The target is an AsnC family transcriptional regulator from Halobacteria, possibly a single domain of it. The binder, a nanobody, sits on a site where a helix lies beside a strand.

Target sequence: MVDAYAMIDAATGTSAEVCETLRDAEGIAAAYVITGDFDVIVELTGDDPHDLLETVTTTIRPLEGVGTTRTYVCID

Starting nanobody: EVQLVESGGGVVQPGGSLRLSCAASGSDSIILNVYWYRQAAGIERELIATISFSGTIYYVDSVKGRFTISRDNSENTMYLQMNSLRAEDTGLYYCAALFDFTGYWEDYWGQGTLVTVSS

Structure prediction before any mutation:
Amino acid sequence: MVDAYAMIDAATGTSAEVCETLRDAEGIAAAYVITGDFDVIVELTGDDPHDLLETVTTTIRPLEGVGTTRTYVCID
Amino acid sequence: EVQLVESGGGVVQPGGSLRLSCAASGSDSIILNVYWYRQAAGIERELIATISFSGTIYYVDSVKGRFTISRDNSENTMYLQMNSLRAEDTGLYYCAALFDFTGYWEDYWGQGTLVTVSS
């Protein structure tokens, strides 16, 4: 069981829809629109780091409006 | 700094072929995933192909059977072979890569290479 936090840069006007879509997605425990350098933060959870990578690749990356992502894998 | 540089774009007739390359430099970090996107004028950028470090591959339906993604991990170079090109394939083609840095993963993008398919 591993967790991570992914920060997502979103195209203008898409942050709320990206966040809402991800909030209900498999492998995502929470999603929020945030202020700062990124637009959305999500909490990822899975059985191993491969599951976390799969979520970034197949669930987050394909959404319209998603640009650069940065993911921190939790160590505890 | 990490840089991704695409090359291989150009003008080609319908039915023709092009091979795009994407060269990564500026980091010794492992590339977890490689992505190819395309963007036609007036349309949002579309993810078209993915290849992982282990070689797992995904394509969108519109390019399956015509495009082949590959990577050479020893040279940090990624490729998109495009066959049977159609006018609808015209656009700016970007590579992007997800890097495994110490403590985090982060995507980087190239600047794009133009592909024009016209008679």
């Amino acid at each position: 069981m591993v967790d991570a936090y992914a920060m997502i840069d979103a195209a203008t006007g898409t942050s709320a829809e990206v966040c809402e879509t991800l909030r209900d997605a498999e492998g995502i425990a929470a999603a929020y629109v945030i202020t700062g350098d990124f637009d959305v933060i999500v909490e990822l959870t899975g059985d191993d780091p491969h599951d976390l990578l799969e979520t970034v690749t197949t669930t987050i990356r394909p959404l319209e409006g998603v640009g650069t992502t940065r993911t921190y894998v939790c160590i505890d | 700094e990490v840089q991704l540089v695409e090359s291989g774009g150009g003008v080609v007739q319908p039915g023709g072929s092009l091979r795009l390359s994407c060269a990564a430099s500026g980091s010794d970090s492992i590339i977890l995933n490689v992505y190819w996107y395309r963007q036609a004028a007036g349309i949002e950028r579309e993810l078209i192909a993915t290849i992982s470090f282990s070689g797992t591959i995904y394509y969108v339906d519109s390019v399956k059977g015509r495009f082949t993604i590959s990577r050479d991990n020893s040279e940090n170079t990624m490729y998109l072979q495009m066959n049977s090109l159609r006018a609808e394939d015209t656009g700016l083609y970007y590579c992007a890569a997800l890097f495994d840095f110490t403590g985090y993963w982060e995507d980087y993008w190239g600047q794009g290479t133009l592909v024009t398919v016209s008679s």

Residues are numbered sequentially along each chain, not by an antibody scheme. All structures and binding changes here come from computer prediction, not from laboratory measurement.

Round 1 makes the mutation Asp107→Ser in the binder's CDR3. The aspartate forms a salt bridge with target Arg61, rests against Thr68 and hydrogen-bonds to Thr69 through both backbone and side chain. Predicted affinity afterward stands far below that of the running best, here the starting design. The variant cannot be placed reliably, probably because a short, neutral serine cannot sustain that polar network.

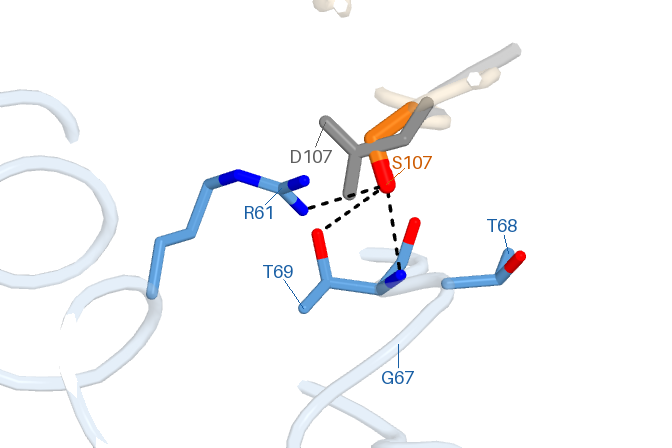
Asp107→Ser, with the old side chain gray, the new one orange, and target Arg61, Thr68 and Thr69 blue. Each close-up shows one of several predicted models, with close polar atoms joined by dashes; only those that persist from model to model count as bonds in the text.

Round 2 tries Trp105→Gln in CDR3. The tryptophan lies against target Leu52, Leu53, Thr71 and Val73, and its backbone pairs with that of Thr71. This mutation should make binding much weaker. No dependable binding geometry emerges, which suggests that polar glutamine covers this largely hydrophobic patch poorly.

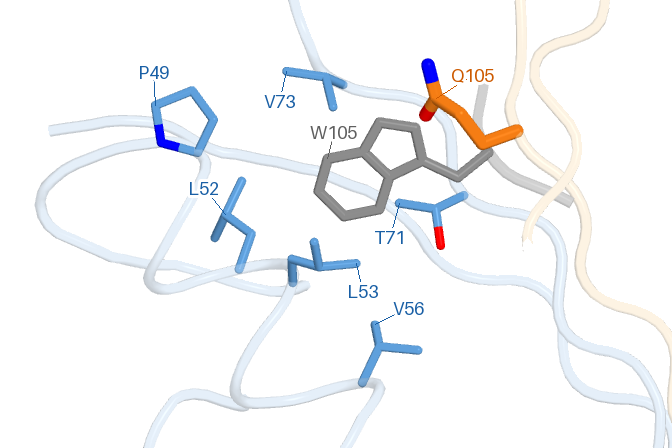
Trp105→Gln beside target Leu52, Leu53, Thr71 and Val73.

Round 3 moves to CDR1 with Tyr35→Asp, replacing a ring that leans on target Arg61. Per the model, binding moves neither up nor down to any real degree, so the tyrosine stays. Asp35 forms a salt bridge with Arg61, while binder Tyr37 loses its hydrogen bond to that arginine and packing shifts elsewhere. The gains and losses plausibly cancel.

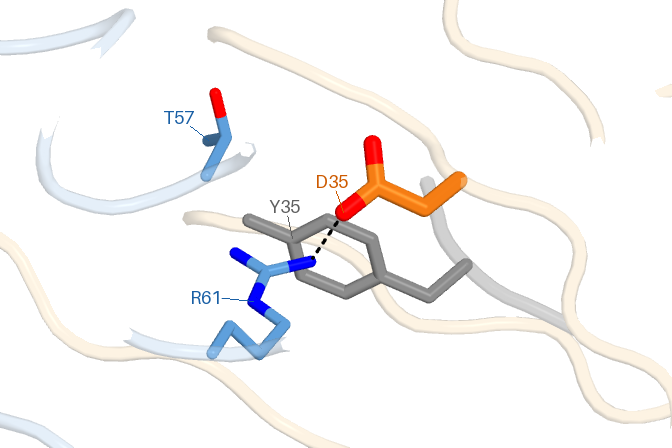
Tyr35→Asp beside target Thr57 and Arg61.

Round 4 tests Trp105→Tyr, changing the ring that covers target Leu52, Leu53 and Val73. With it applied, binding is predicted to be reduced. The binder's placement is uncertain, but the loss is milder than with glutamine, so a smaller aromatic ring may partly stand in for tryptophan.

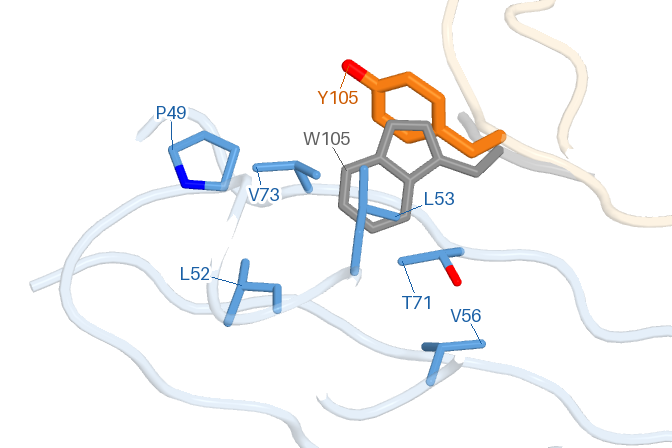
Trp105→Tyr beside target Leu52, Leu53, Thr71 and Val73.

Round 5 makes Leu98→Ile, at a CDR3 residue that only grazes target Leu53, Val56 and Thr69. Engineered into the running best, the mutation greatly loosens predicted binding. The model finds no trustworthy arrangement. Such light contacts hardly explain this, though branching next to the backbone may disturb the base of the loop.

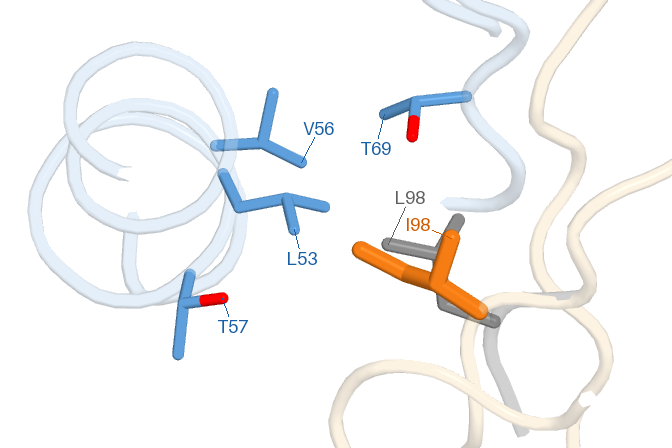
Leu98→Ile near target Leu53, Val56 and Thr69.

Round 6 pairs Asn33→Gln in CDR1 with Leu98→Phe. The asparagine hydrogen-bonds to target Thr57, and the leucine brushes Leu53, Val56 and Thr69. Computed affinity stands far below that of the running best. The complex is poorly defined. Either larger side chain could crowd the interface, and their effects cannot be separated.

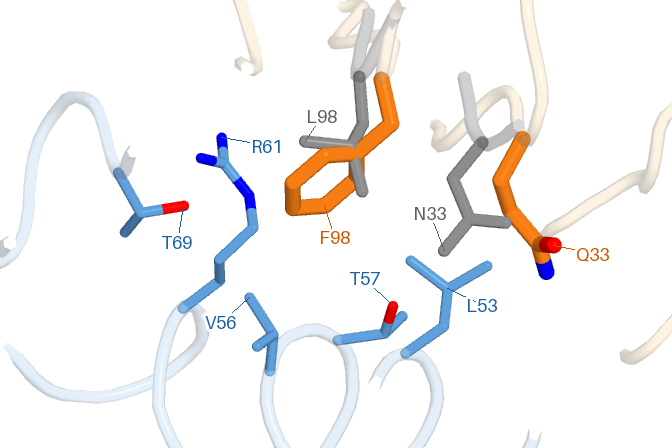
Asn33→Gln and Leu98→Phe near target Leu53, Val56, Thr57 and Thr69.

Round 7 tries Asp107→His, at the residue linking target Arg61 and Thr69. Adding it to the binder should make binding far weaker. The model settles on no clear placement, likely because histidine is bulkier and offers the arginine no negative charge.

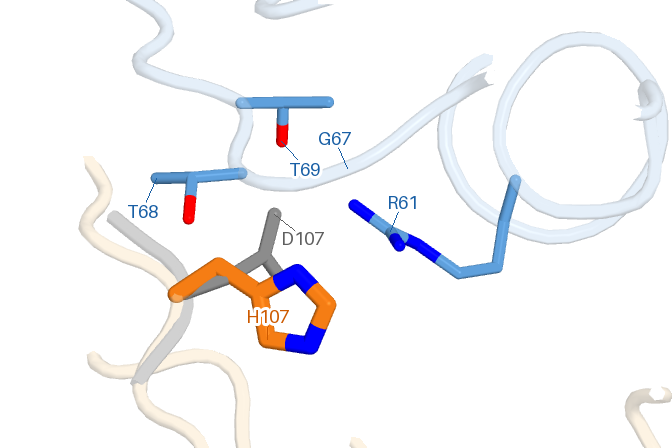
Asp107→His, overlaid on the earlier design's pose, with target Arg61, Thr68 and Thr69.

Round 8 makes Tyr104→Gly in CDR3, where the ring rests on target Arg70 and Tyr72. Per the model, binding moves sharply downward. The new contacts cannot be read with confidence. Glycine has no side chain to pack and may also make the loop floppier.

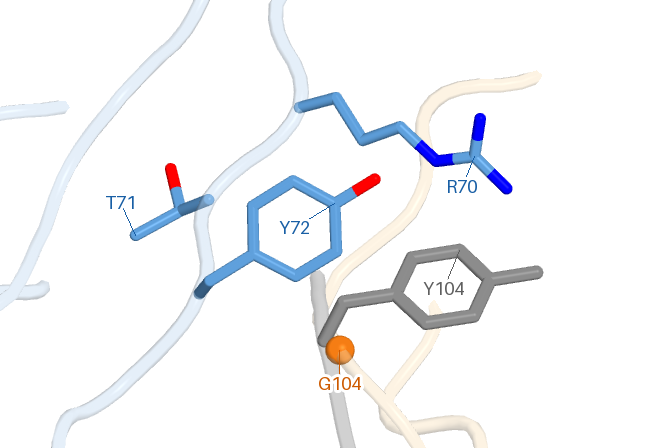
Tyr104→Gly beside target Arg70, Thr71 and Tyr72.

Round 9 tests Tyr104→His at that same contact with target Arg70 and Tyr72. With it applied, binding is expected to be reduced. Histidine still lies against both residues and costs less than glycine, suggesting that a ring helps and the larger tyrosine helps more.

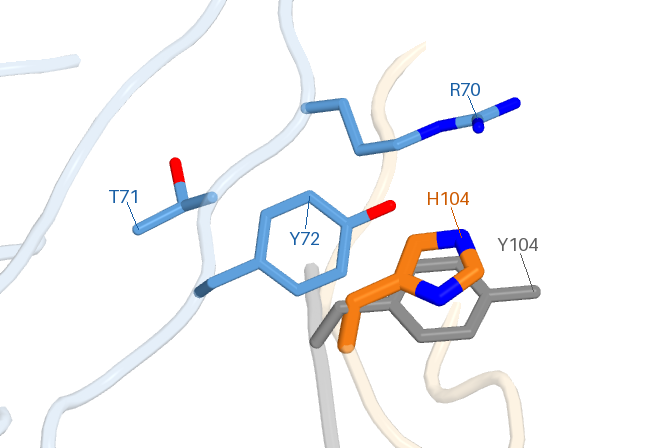
Tyr104→His beside target Arg70, Thr71 and Tyr72.

Round 10 makes Ile57→Leu, at a CDR2 position with no lasting target contact. The mutation greatly tightens predicted binding and joins the running best. Leucine makes no steady contact either, but in the binder's framework Leu47 now meets target Arg61, and Glu44 is no longer close to the like-charged target Glu64. Any benefit appears to be indirect.

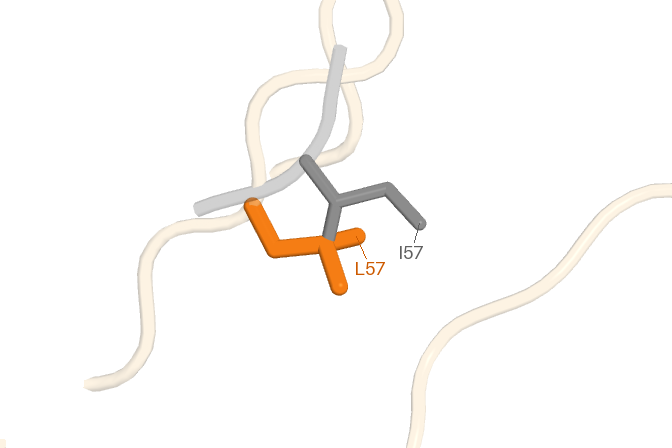
Ile57→Leu, with no target residue close enough to draw.

Round 11 combines Phe53→Ile in CDR2 with Phe99→Leu in CDR3. Binder Phe53 presses on target Leu53, while Phe99 has no stable partner on the target. Predicted affinity stands above that of the running best, and both mutations are carried forward. Ile53 only skims the target leucine, and Leu99 remains uninvolved. Binder Thr56 gains a hydrogen bond to target Glu54 and Asp107 settles against target Thr69, although binder Glu44 again nears target Glu64. The added contacts may explain the gain, but neither mutation can be credited alone.

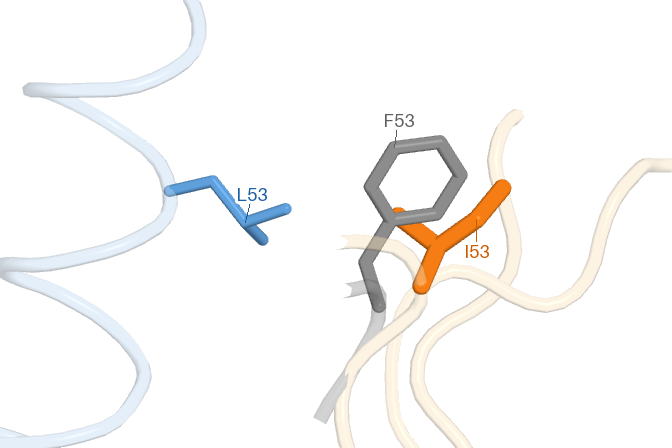
Phe53→Ile beside target Leu53.

Round 12 tries Gly103→Ala in CDR3, where glycine lightly touches target Thr71 and Tyr72. Adding it should make binding much weaker. Alanine grazes only Tyr72, and the bond from binder Thr56 to target Glu54 disappears, hinting at an effect beyond the mutated position.

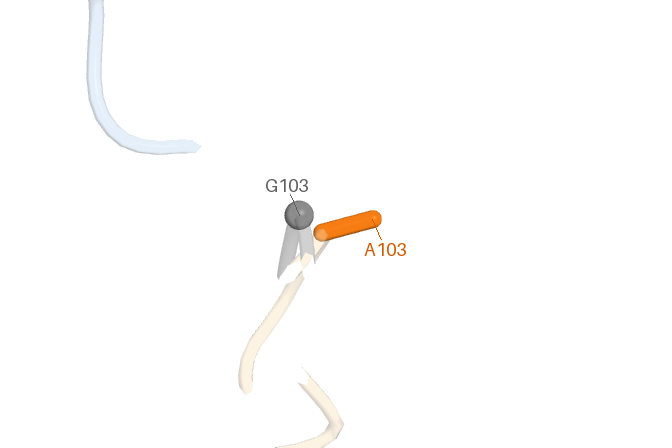
Gly103→Ala, with no target residue close enough to draw.

Round 13 makes Ile30→Arg, at a CDR1 residue without consistent target contact. Per the model, binding moves upward, and the arginine joins the running best. It finds no steady partner either, so the contacts leave this gain unexplained.

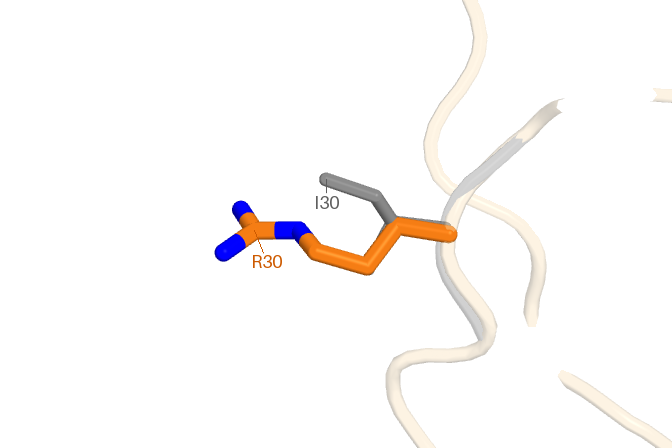
Ile30→Arg, with no target residue close enough to draw.

Round 14 pairs Ser29→Phe in CDR1 with Ser54→Asp in CDR2. Ser29 has no regular target contact, and Ser54 brushes target His50 and Glu54. With both applied, modelled binding is greatly reduced. Phe29 stays out of the interface and Asp54 lies against His50, while binder Thr56 loses its bond to Glu54 and binder Glu106 its packing against target Arg70. Repulsion between the new aspartate and Glu54 is plausible, though Phe29 may also contribute.

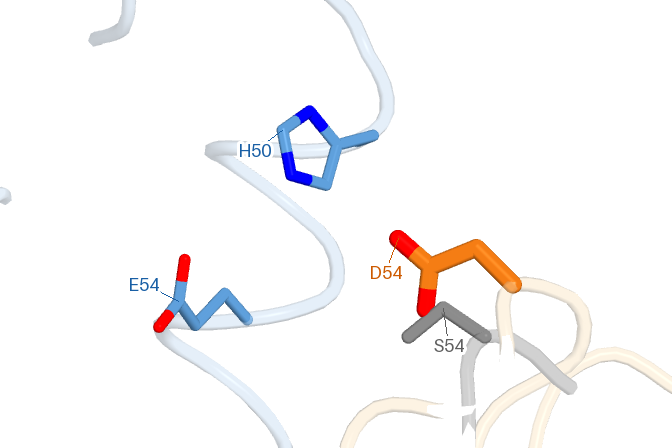
Ser54→Asp beside target His50 and Glu54.

Round 15 tests Asp107→Asn, where the aspartate still engages target Arg61, Thr68 and Thr69. Engineered into the running best, it severely loosens predicted binding. No reliable complex results. Asparagine has nearly the same shape as aspartate, so this result, with those for serine and histidine, points to a need for the negative charge.

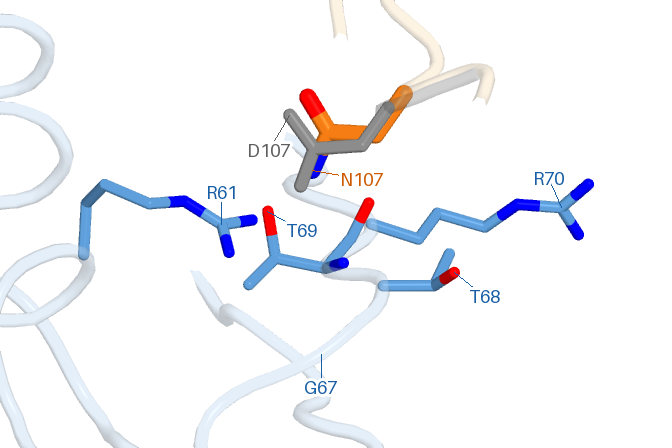
Asp107→Asn, overlaid on the earlier design's pose, with target Arg61, Thr68 and Thr69.

Round 16 makes Gly103→Ser, at the glycine that skims target Thr71 and Tyr72. Predicted affinity stands about level with that of the running best, which keeps glycine. Like alanine, serine grazes only Tyr72, but here the bond from binder Thr56 to target Glu54 survives. Size alone therefore seems unable to explain the alanine result.

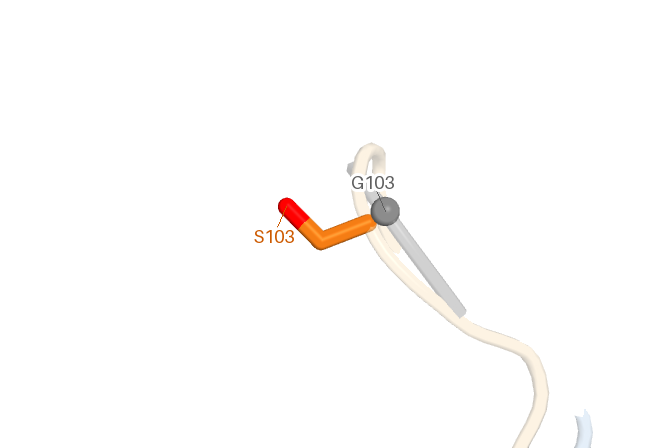
Gly103→Ser, with no target residue close enough to draw.

Round 17 tries Glu106→Gln in CDR3, where glutamate lies along target Arg70 and forms a salt bridge with it. The mutation is expected to make binding weaker. Glutamine keeps the packing but trades the salt bridge for a hydrogen bond, probably a poorer match for a positive partner.

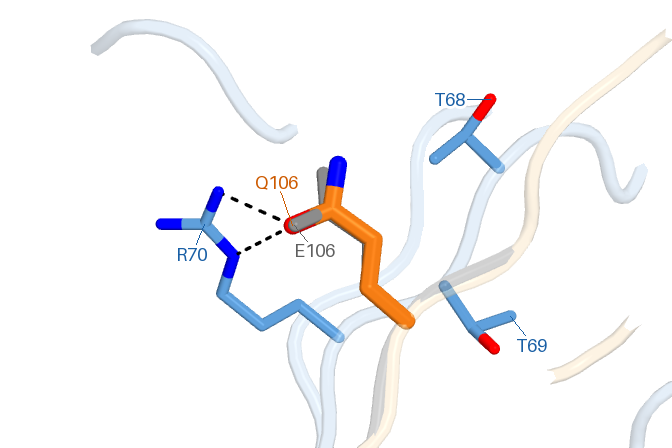
Glu106→Gln beside target Thr68, Thr69 and Arg70.

The best design overall carries Ile30→Arg, Phe53→Ile, Ile57→Leu and Phe99→Leu. Its interface is modelled with confidence, and it is predicted to bind far better than the start.

Final nanobody: EVQLVESGGGVVQPGGSLRLSCAASGSDSRILNVYWYRQAAGIERELIATISISGTLYYVDSVKGRFTISRDNSENTMYLQMNSLRAEDTGLYYCAALLDFTGYWEDYWGQGTLVTVSS

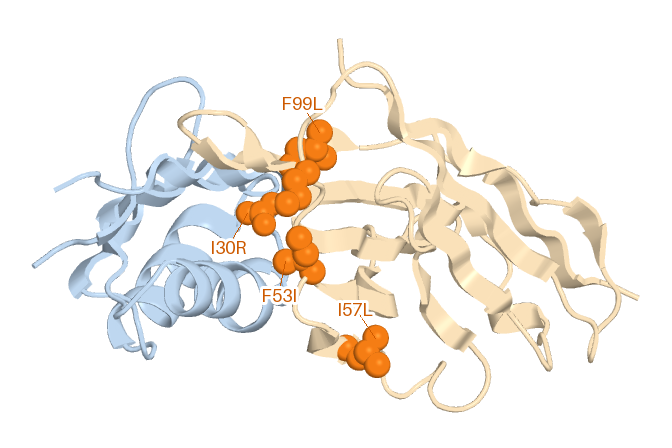
The final complex, with the target pale blue, the binder pale orange and the side chains that differ from the start as orange spheres.

Against this target, the predictions favor a CDR3 that pairs its backbone with the target strand at Thr69 and Thr71 and presents aromatic and acidic side chains. On the binder, that means Trp105 over the hydrophobic patch, Tyr104 against target Arg70 and Tyr72, and Glu106 and Asp107 facing target Arg70 and Arg61 respectively. Binder Asn33 and Thr56 add hydrogen bonds to the target helix, and binder position 35 accepts either tyrosine or aspartate beside Arg61.

The predictions argue against shrinking the CDR3 rings at 104 and 105, neutralizing the acids at 106 and 107, replacing Leu98, putting alanine at 103 and, less certainly, placing an acid near target Glu54. They favor keeping this core intact and varying the positions around it, where the gains arise even though the new side chains scarcely reach the target.